Interviewer: Which two sequences do we begin with?

Designer: The target is a UPF0223 protein from Bacillota, possibly just one domain of it, and the binder is a nanobody of 122 residues. Both are numbered sequentially along the chain shown, so the nanobody positions don't follow an antibody numbering scheme.

Target sequence: MYDYPLDPSWSIDEITTVIALYNAVEKAYEGGIARHEFMNAYRAFTAIVDSQAMQKQLDRAFEKASSYSIYKVFKEAQKGVEWIQL

Starting binder sequence: QVQLVESGGGSAQPGGSLRLSCAVSGSISSDSDLGWFRQAPGKQRELVARISRRDGTENYADSVKGRFTISRDNGWNTVYLQSNSLKPEDSAVYYCNVFEPRKDTGLMTLYWGQGTQVTVSS

Predicted structure:
């Protein structure tokens, strides 16, 4: 498990939701994830973090801790592949 | 470097209780939070309880409100989860956590323990 970046203002349920996105990104790099599973987690994440600036800040912090990029996995999902693996 | 070691897991019957403990070693900020996540097989991790070291504020997931209580000793060397009125759906690996603030980003970093298994018979 990695040192996940979190916003101090998030509720207990928001933290659970954002960690589900971090775990989906890990799966994409470590063994693959279905596109629909990743996109469900990503949409829930962007509903909480609707600022692009904050999304980029969290992506950078998560990549520093894990070496994984949320944005790169999202770009793979946008290609329409049914199985995402980086 | 914070280290977290959970204990107190085990088996319980429905309606029973378990008290989980987490030994906290290393330096943590006075502005940190402590908490408990759980993960059942095939489920995502769920943050179930959180306590602020700064002001003692407690937060609980709806699934455990009124049944679970987070607490700590006076020195914040041990954090507890008193888990009452246990149900089979409470069966999971329970992880102790520290939410440590980062000055440079204004974010918190989540650190994890190794986990302790709780099993409630059905």
């Amino acid at each position: 498990m990695y040192d996940y970046p979190l916003d101090p203002s998030w509720s207990i349920d928001e933290i659970t939701t954002v960690i589900a996105l971090y775990n989906a990104v890990e799966k994409a790099y470590e063994g693959g994830i279905a596109r629909h599973e990743f996109m469900n987690a990503y949409r829930a994440f962007t509903a909480i973090v609707d600022s692009q600036a904050m999304q980029k800040q969290l992506d950078r912090a998560f990549e520093k801790a894990s070496s994984y990029s949320i944005y790169k996995v999202f770009k793979e999902a946008q290609k329409g592949v049914e199985w995402i693996q980086l | 470097q914070v280290q977290l070691v959970e204990s107190g897991g085990g088996s319980a019957q429905p309606g029973g209780s378990l008290r989980l403990s987490c030994a906290v070693s290393g330096s943590i900020s006075s502005d940190s939070d402590l908490g408990w996540f759980r993960q059942a097989p095939g489920k995502q991790r769920e943050l179930v309880a959180r306590i602020s070291r700064r002001d003692g504020t407690e937060n609980y997931a709806d699934s455990v409100k009124g049944r679970f209580t987070i607490s700590r000793d006076n020195g914040w060397n041990t954090v507890y989860l008193q888990s009452n009125s246990l149900k089979p759906e409470d069966s999971a690996v329970y992880y102790c956590n520290v939410f440590e603030p980062r000055k440079d980003t204004g974010l918190m970093t989540l650190y994890w323990g190794q986990g302790t298994q709780v099993t409630v018979s059905s």

Interviewer: Where does the binder sit?

Designer: On a site made of the target's first ten or so residues, which form a loop, and nearby helices. The loop offers Met1, Tyr2, Asp3, Tyr4, Pro5, Leu6, Pro8 and Trp10. The helices offer Ile12, Ile15, Thr16, Ile19, Ala20 and Asn23, then Gln57, Leu58 and Ala61. It is a largely greasy surface with some polar edges.

The binder's third loop, CDR3, lies along that target loop. Its Met108 and Leu110 form backbone-to-backbone hydrogen bonds with target Leu6 and Tyr4. Binder framework residues Phe37, Arg45, Leu47, Tyr95 and Trp112 also take part, mostly against the helices and Met1. All of this is computed: the structures are models, and every gain, loss or neutral effect we discuss is an estimate, not a measurement.

Interviewer: The first candidate carries two mutations in CDR3, Met108 to Ile and Thr109 to Ile. Met108 touches target Pro8, and Thr109 touches target Asp3. What happens?

Designer: The predicted effect is strongly positive, and this candidate becomes the incumbent. Ile108 keeps the backbone pairing with target Leu6 and now also rests its side chain on Leu6 as well as Pro8. Ile109 stays against Asp3 and adds Pro5. Binder Leu107 gives up its own contact with Leu6. A likely reason is that two greasy side chains cover more of this greasy loop, though the pair can't tell us how much each contributes.

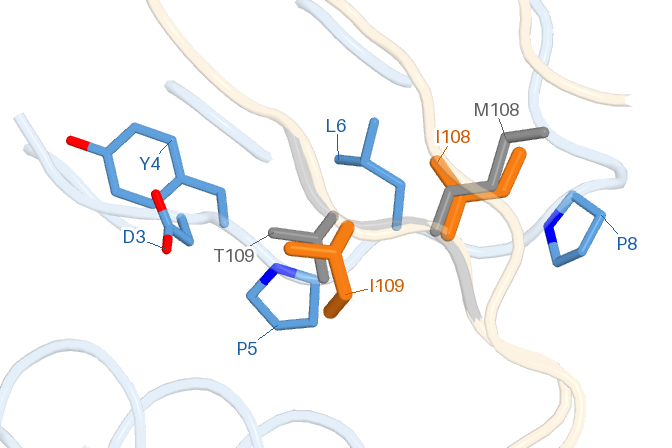
Met108 to Ile and Thr109 to Ile beside target Asp3, Tyr4, Pro5, Leu6 and Pro8, with the old side chains in gray, the new ones in orange and the target's residues in blue. The close-ups each come from a single predicted structure, whose polar contacts are dashed; the text counts only contacts that most of the models share.

Interviewer: Next come Asn59 to Asp, in CDR2 near target Ile12, and Leu110 to Thr, in CDR3 against target Tyr4 and Leu6. How does that candidate rank?

Designer: Far worse than the incumbent, which stays. Asp59 settles more firmly against Ile12, but Thr110 loses the backbone pairing with Tyr4. Its side chain hydrogen-bonds to Tyr4's backbone instead, and only the contact with Leu6 remains. Swapping a greasy side chain for a smaller, polar one may be costly here, but with two mutations together the blame can't yet be assigned.

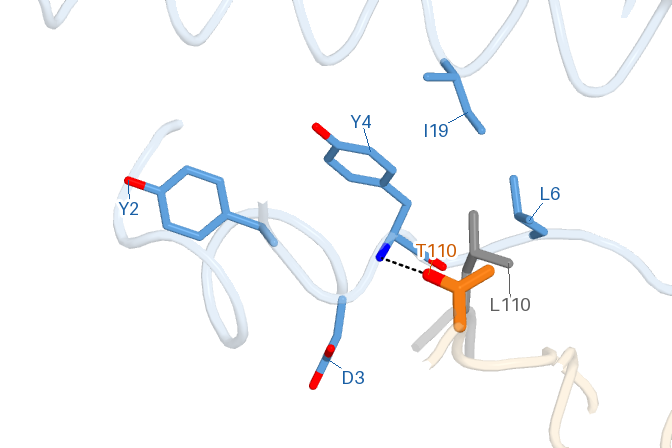
Leu110 to Thr, with target Tyr2, Asp3, Tyr4, Leu6 and Ile19.

Interviewer: Now Leu107 to Ile and Tyr111 to Ile, both in CDR3. Leu107 sits on target Gln57 and Leu58, and Tyr111 on target Asp3. Does more isoleucine help?

Designer: No, the candidate is far inferior by the score. Ile107 hovers near several target residues, Gln57 and Leu58 included, without settling on any, and Ile111 has no lasting contact with the target. Perhaps the branched side chain fits less well at 107, and at 111 the loss of an aromatic ring may matter. The two effects remain tangled.

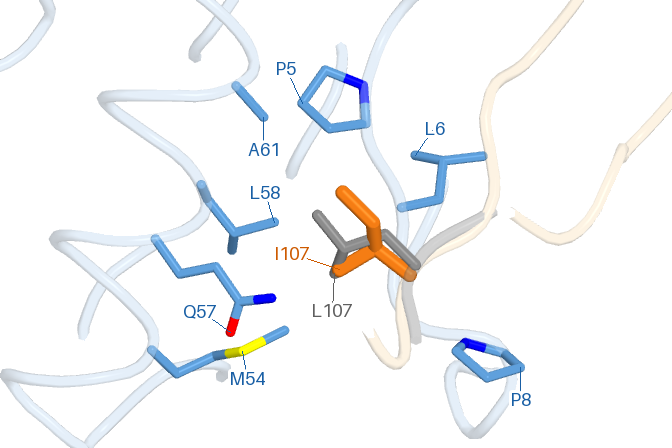
Leu107 to Ile, with target Pro5, Leu6, Pro8, Met54, Gln57, Leu58 and Ala61.

Interviewer: The next candidate puts charge near target Asp3: Ile109 to Arg, together with Tyr111 to His. What does the model expect?

Designer: It expects the pair to hurt, so the incumbent holds. Arg109 does form a salt bridge with Asp3, as opposite charges would suggest, but it gives up Pro5, and His111 loses its hold on Asp3. The whole pose also shifts. Binder Arg50 picks up hydrogen bonds to the backbone of target Pro8 and Trp10, and Asn59 gains Ile12, while Arg45 loses Met1 and Asn23, and Tyr95 loses Met1. The new charge pair apparently doesn't repay what the framework gives up.

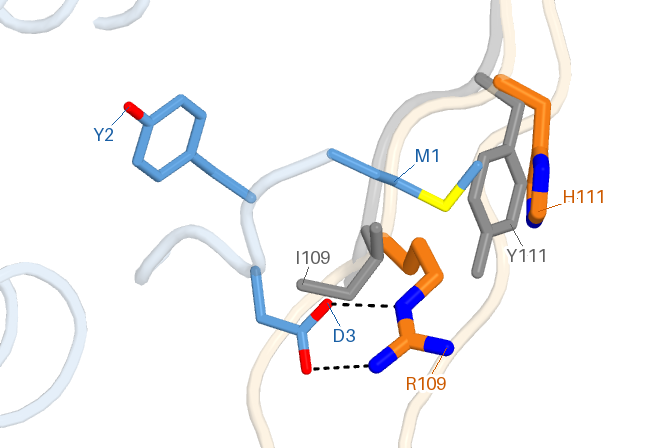
Ile109 to Arg and Tyr111 to His, with the old binder laid onto the new pose and target Met1, Tyr2 and Asp3 drawn.

Interviewer: What about gentler swaps, Leu110 to Ile and Tyr111 to Phe?

Designer: They rank far worse. That is hard to read from the contacts, because Ile110 keeps its backbone pairing and its touch on Tyr4 and Leu6, Phe111 stays on Asp3, and Asn59 even gains Ile12. Leucine and isoleucine differ in shape, and phenylalanine lacks tyrosine's hydroxyl, but nothing here shows which difference counts.

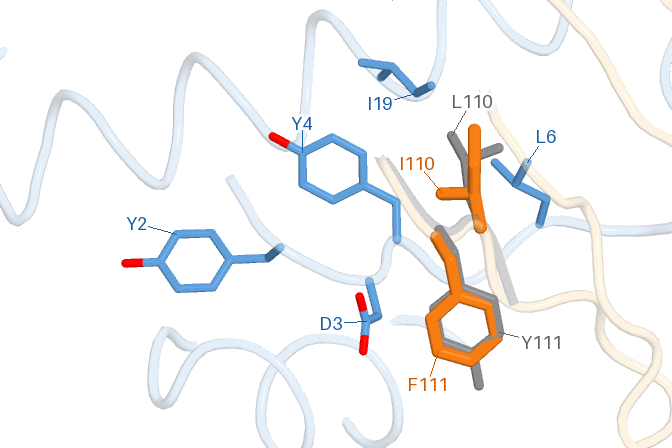
Leu110 to Ile and Tyr111 to Phe, with target Tyr2, Asp3, Tyr4, Leu6 and Ile19.

Interviewer: Then a single mutation in CDR1, Leu34 to Arg. Leu34 has no lasting contact with the target. Can it matter?

Designer: By the score, yes: the candidate ranks better and becomes the new incumbent, now carrying Arg34, Ile108 and Ile109. Arg34 doesn't reach the target either. Elsewhere, binder Phe37 gains target Ile15, while Arg45 loses its hydrogen bond to Asn23. Those changes don't clearly explain the gain, so the cause stays open.

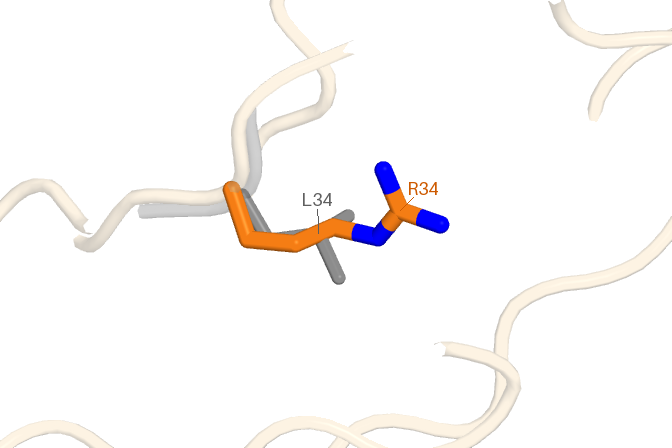
Leu34 to Arg, where no target residue lies close enough to be drawn.

Interviewer: On that new background, Ile108 to Glu swaps a greasy side chain for a negative one beside target Leu6 and Pro8. What is the verdict?

Designer: It's roughly neutral, and the incumbent stays. Glu108 keeps the backbone pairing with Leu6 and the contact with Pro8, but its side chain no longer rests on Leu6. Meanwhile Arg45 regains Asn23, and Leu107 regains Leu6. The preserved backbone pairing may be why this position tolerates such a different side chain.

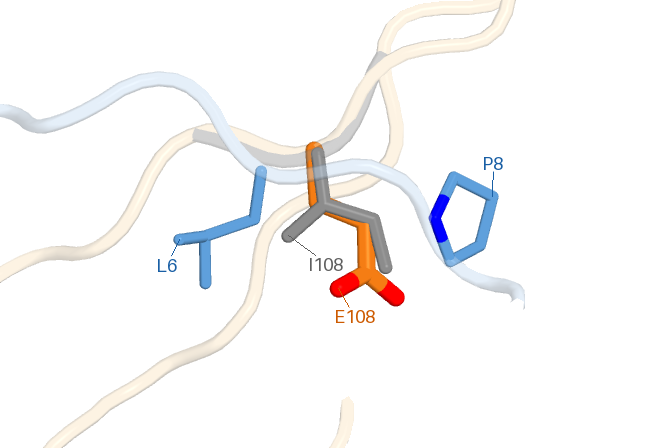
Ile108 to Glu, with target Leu6 and Pro8.

Interviewer: Next, Phe99 to Met and Gly106 to Asp, both in CDR3. Phe99 sits on target Leu6, while Gly106 only grazes Pro8. What do they do?

Designer: Together their predicted effect is strongly negative. Met99 loses Leu6, and Asp106 merely brushes Pro8 and Gln57. The neighboring Thr105 also drops its backbone hydrogen bond to Gln57. Arg45 regains Asn23 and Arg50 reaches the backbone of Trp10, without rescuing the score. Losing the aromatic ring at 99 is a plausible cost, but the change at 106 could be just as responsible.

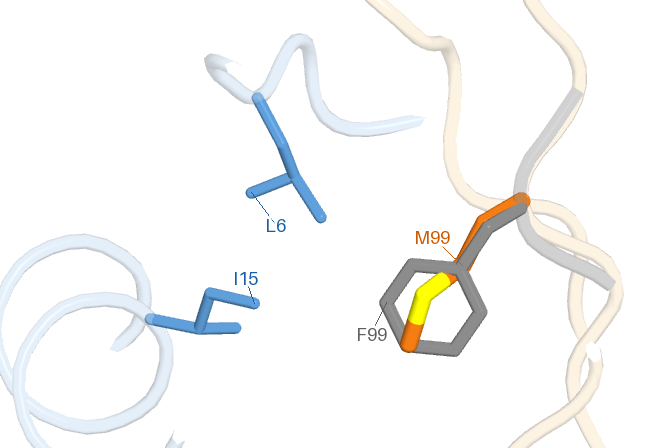
Phe99 to Met, with target Leu6 and Ile15.

Interviewer: Leu107 to Pro and Leu110 to Val: is this pair expected to help?

Designer: It is expected to hurt, and badly. Pro107 only skims Gln57 and loses Leu58. Val110 keeps Leu6 but loses both its backbone pairing and its side-chain contact with Tyr4. The framework suffers too: Leu47 loses Ile15 and its backbone hydrogen bond to Thr16, and Arg45 trades its hydrogen bond with Tyr4 for simple contact. New contacts from Arg50 to Trp10's backbone and from Asn59 to Ile12 don't make up for it. Both new side chains are smaller than leucine, which may leave the surface less well covered.

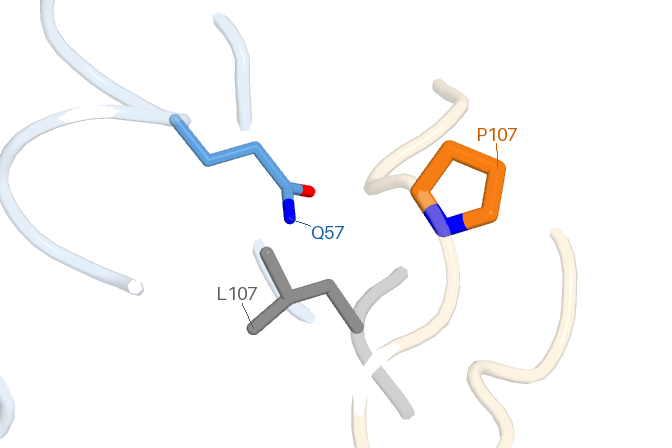
Leu107 to Pro, with the old binder laid onto the new pose and target Gln57 drawn.

Interviewer: Leu110 to Thr returns, this time alone. Does it settle the earlier question?

Designer: Largely. Alone, it still ranks far worse than the incumbent, so threonine at 110 is enough to do the damage on this background. Again the backbone pairing with Tyr4 gives way to a side-chain hydrogen bond to Tyr4's backbone, and only Leu6 remains in contact. Tyr111 loses Asp3 as well. The polar, shorter side chain seems a poor substitute for leucine.

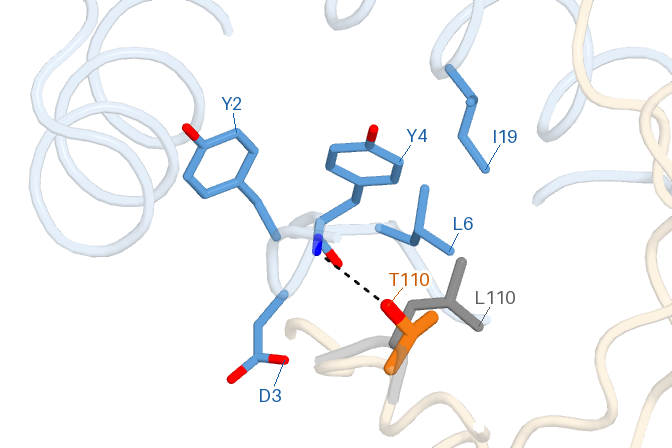
Leu110 to Thr as a single mutation, with target Tyr2, Asp3, Tyr4, Leu6 and Ile19.

Interviewer: And Leu107 to Gln, also alone, facing target Gln57 and Leu58?

Designer: Far inferior by the score. Gln107 comes near Gln57, Leu58 and their neighbors but makes only glancing contact, with no hydrogen bond to repay the switch. A polar side chain probably suits this partly greasy patch less well than leucine does.

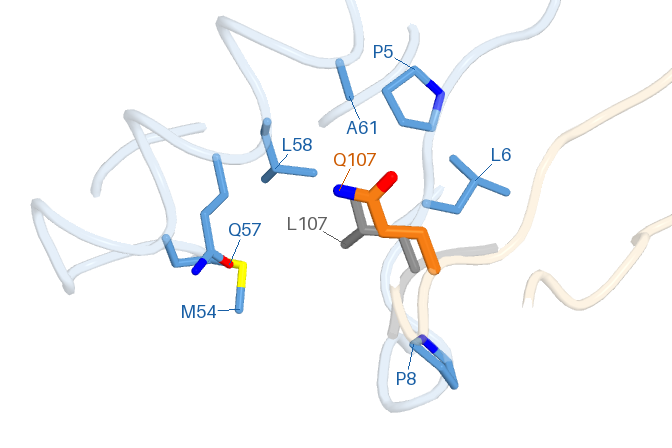
Leu107 to Gln, with target Pro5, Leu6, Pro8, Met54, Gln57, Leu58 and Ala61.

Interviewer: If 110 wants grease, would Leu110 to Phe, which is larger, do better?

Designer: It ranks far worse. Phe110 keeps the backbone pairing, Tyr4 and Leu6, and even adds Ile19. Arg45 gains contact with Ile19 and a salt bridge with target Glu26. But Phe37 loses both Ile15 and Ile19, and Arg45 loses Met1. The bulkier ring may be crowding its framework neighbors off the helix.

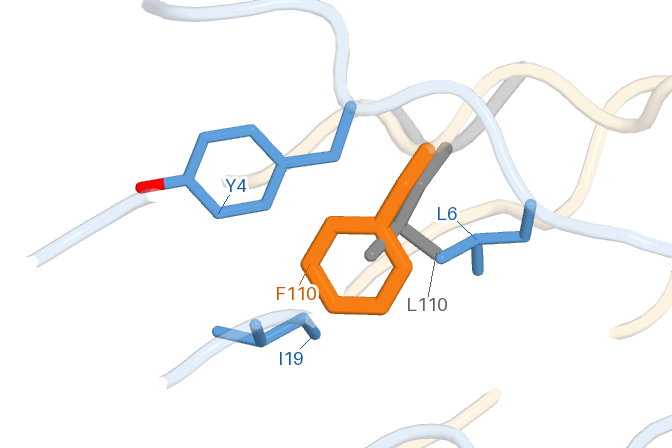
Leu110 to Phe, with target Tyr4, Leu6 and Ile19.

Interviewer: Ile109 to Leu is a small change beside target Asp3 and Pro5. Does it register?

Designer: Barely, if at all: the candidate ranks level with the incumbent, which is kept. Leu109 stays on Pro5 but lets go of Asp3. The two side chains are alike in size and greasiness, which fits the neutral result.

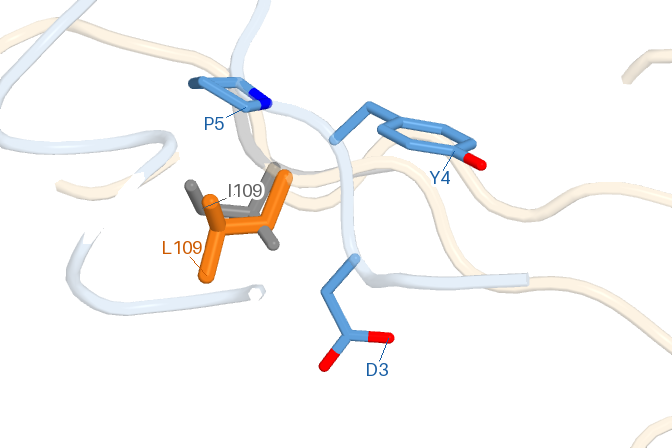
Ile109 to Leu, with target Asp3, Tyr4 and Pro5.

Interviewer: Now Ile108 to Leu with Ile109 to His. Where does that land?

Designer: Below the incumbent; the predicted effect is negative. Both new residues keep the contacts of the old ones, and Arg102 even gains a salt bridge with Asp3. The one loss is Phe37's contact with Ile15. Histidine is more polar than isoleucine, which may count against it beside Pro5, but the contacts don't settle which mutation is to blame.

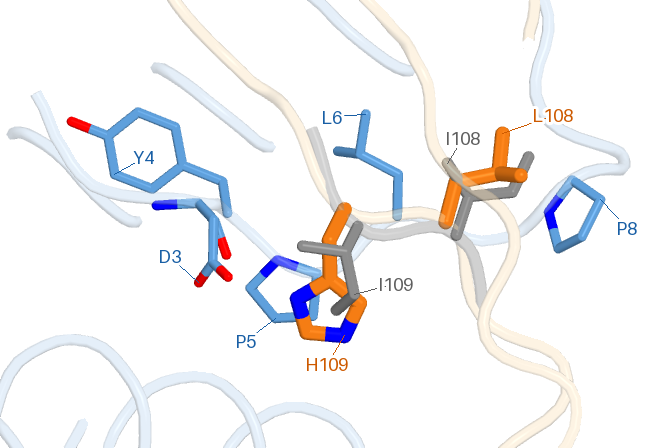
Ile108 to Leu and Ile109 to His, with target Asp3, Tyr4, Pro5, Leu6 and Pro8.

Interviewer: Gly106 to Arg and Leu110 to Ala come next, one adding bulk and charge, the other removing bulk. What is the effect?

Designer: Strongly negative. Ala110 keeps the backbone pairing with Tyr4, but its small side chain no longer covers Tyr4 or Leu6. Arg106 still only grazes Pro8, Thr105 loses its backbone hydrogen bond to Gln57, and Arg102 ends up near target Lys64, a like charge. Leu107 gains Met54 and Trp112 gains Ile19, to no avail. The lost greasy cover at 110 is a reasonable suspect, though Arg106 may share the blame.

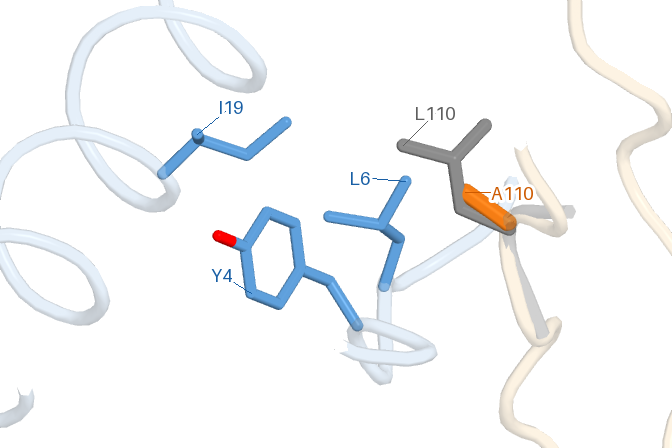
Leu110 to Ala, with target Tyr4, Leu6 and Ile19.

Interviewer: And Ile109 to Ser with Leu110 to Tyr?

Designer: That candidate also ranks far worse. The model can't place either new residue with confidence, so its contacts aren't worth interpreting. Serine is small and polar, and tyrosine is bulky, so either could fit poorly, but that is only a guess.

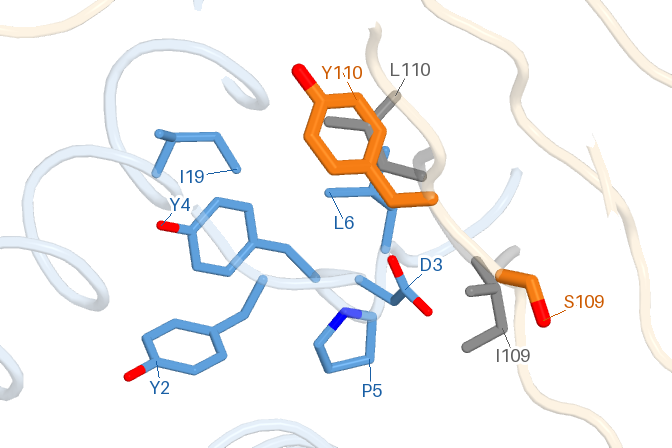
Ile109 to Ser and Leu110 to Tyr, laid onto the earlier design's pose, with target Tyr2, Asp3, Tyr4, Pro5, Leu6 and Ile19.

Interviewer: So which design finishes on top?

Designer: The incumbent with Leu34 to Arg, Met108 to Ile and Thr109 to Ile. It ranks far better than the start, and its interface is modelled with confidence.

Final binder sequence: QVQLVESGGGSAQPGGSLRLSCAVSGSISSDSDRGWFRQAPGKQRELVARISRRDGTENYADSVKGRFTISRDNGWNTVYLQSNSLKPEDSAVYYCNVFEPRKDTGLIILYWGQGTQVTVSS

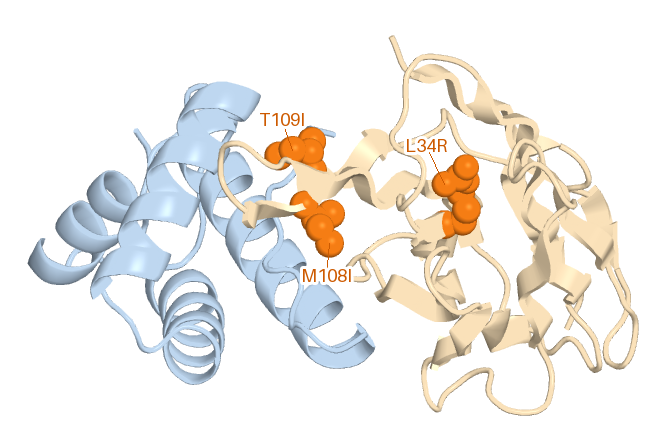
The whole final complex, with the target in pale blue, the binder in pale orange and the side chains that differ from the start as orange spheres.

Interviewer: What, then, does this target want from a binder?

Designer: The predictions favor a greasy CDR3 laid along the target's first loop, held by backbone pairing with Tyr4 and Leu6. Position 110 is the most demanding: leucine is favored, and every candidate that replaces it falls far behind, whether the newcomer is polar, smaller, larger or simply isoleucine. Only threonine and phenylalanine are tested there alone. Keeping the backbone pairing isn't enough by itself.

Position 107 also favors leucine, against Gln57 and Leu58. Glutamine fails alone, while isoleucine and proline fail in company. At 109, isoleucine and leucine do equally well beside Pro5, while arginine, histidine and serine appear only in losing pairs, so avoiding polar residues there is sensible but unproven. Position 108 is more forgiving, accepting isoleucine or glutamate while its backbone holds Leu6.

Tyr111, Phe99 and Gly106 are best left alone, with some doubt, since they change only alongside other mutations. On the framework, Phe37 and Leu47 offer greasy cover for the helix around Ile12, Ile15 and Ile19, while Arg45, Tyr95 and Trp112 gather around Met1 and Tyr4. None of these five is mutated here, so their value is inferred from contacts alone. Arg34 is favored too, for reasons the contacts don't reveal. Above all, a new salt bridge is no guarantee: those to Asp3 and Glu26 all appear in candidates that rank lower.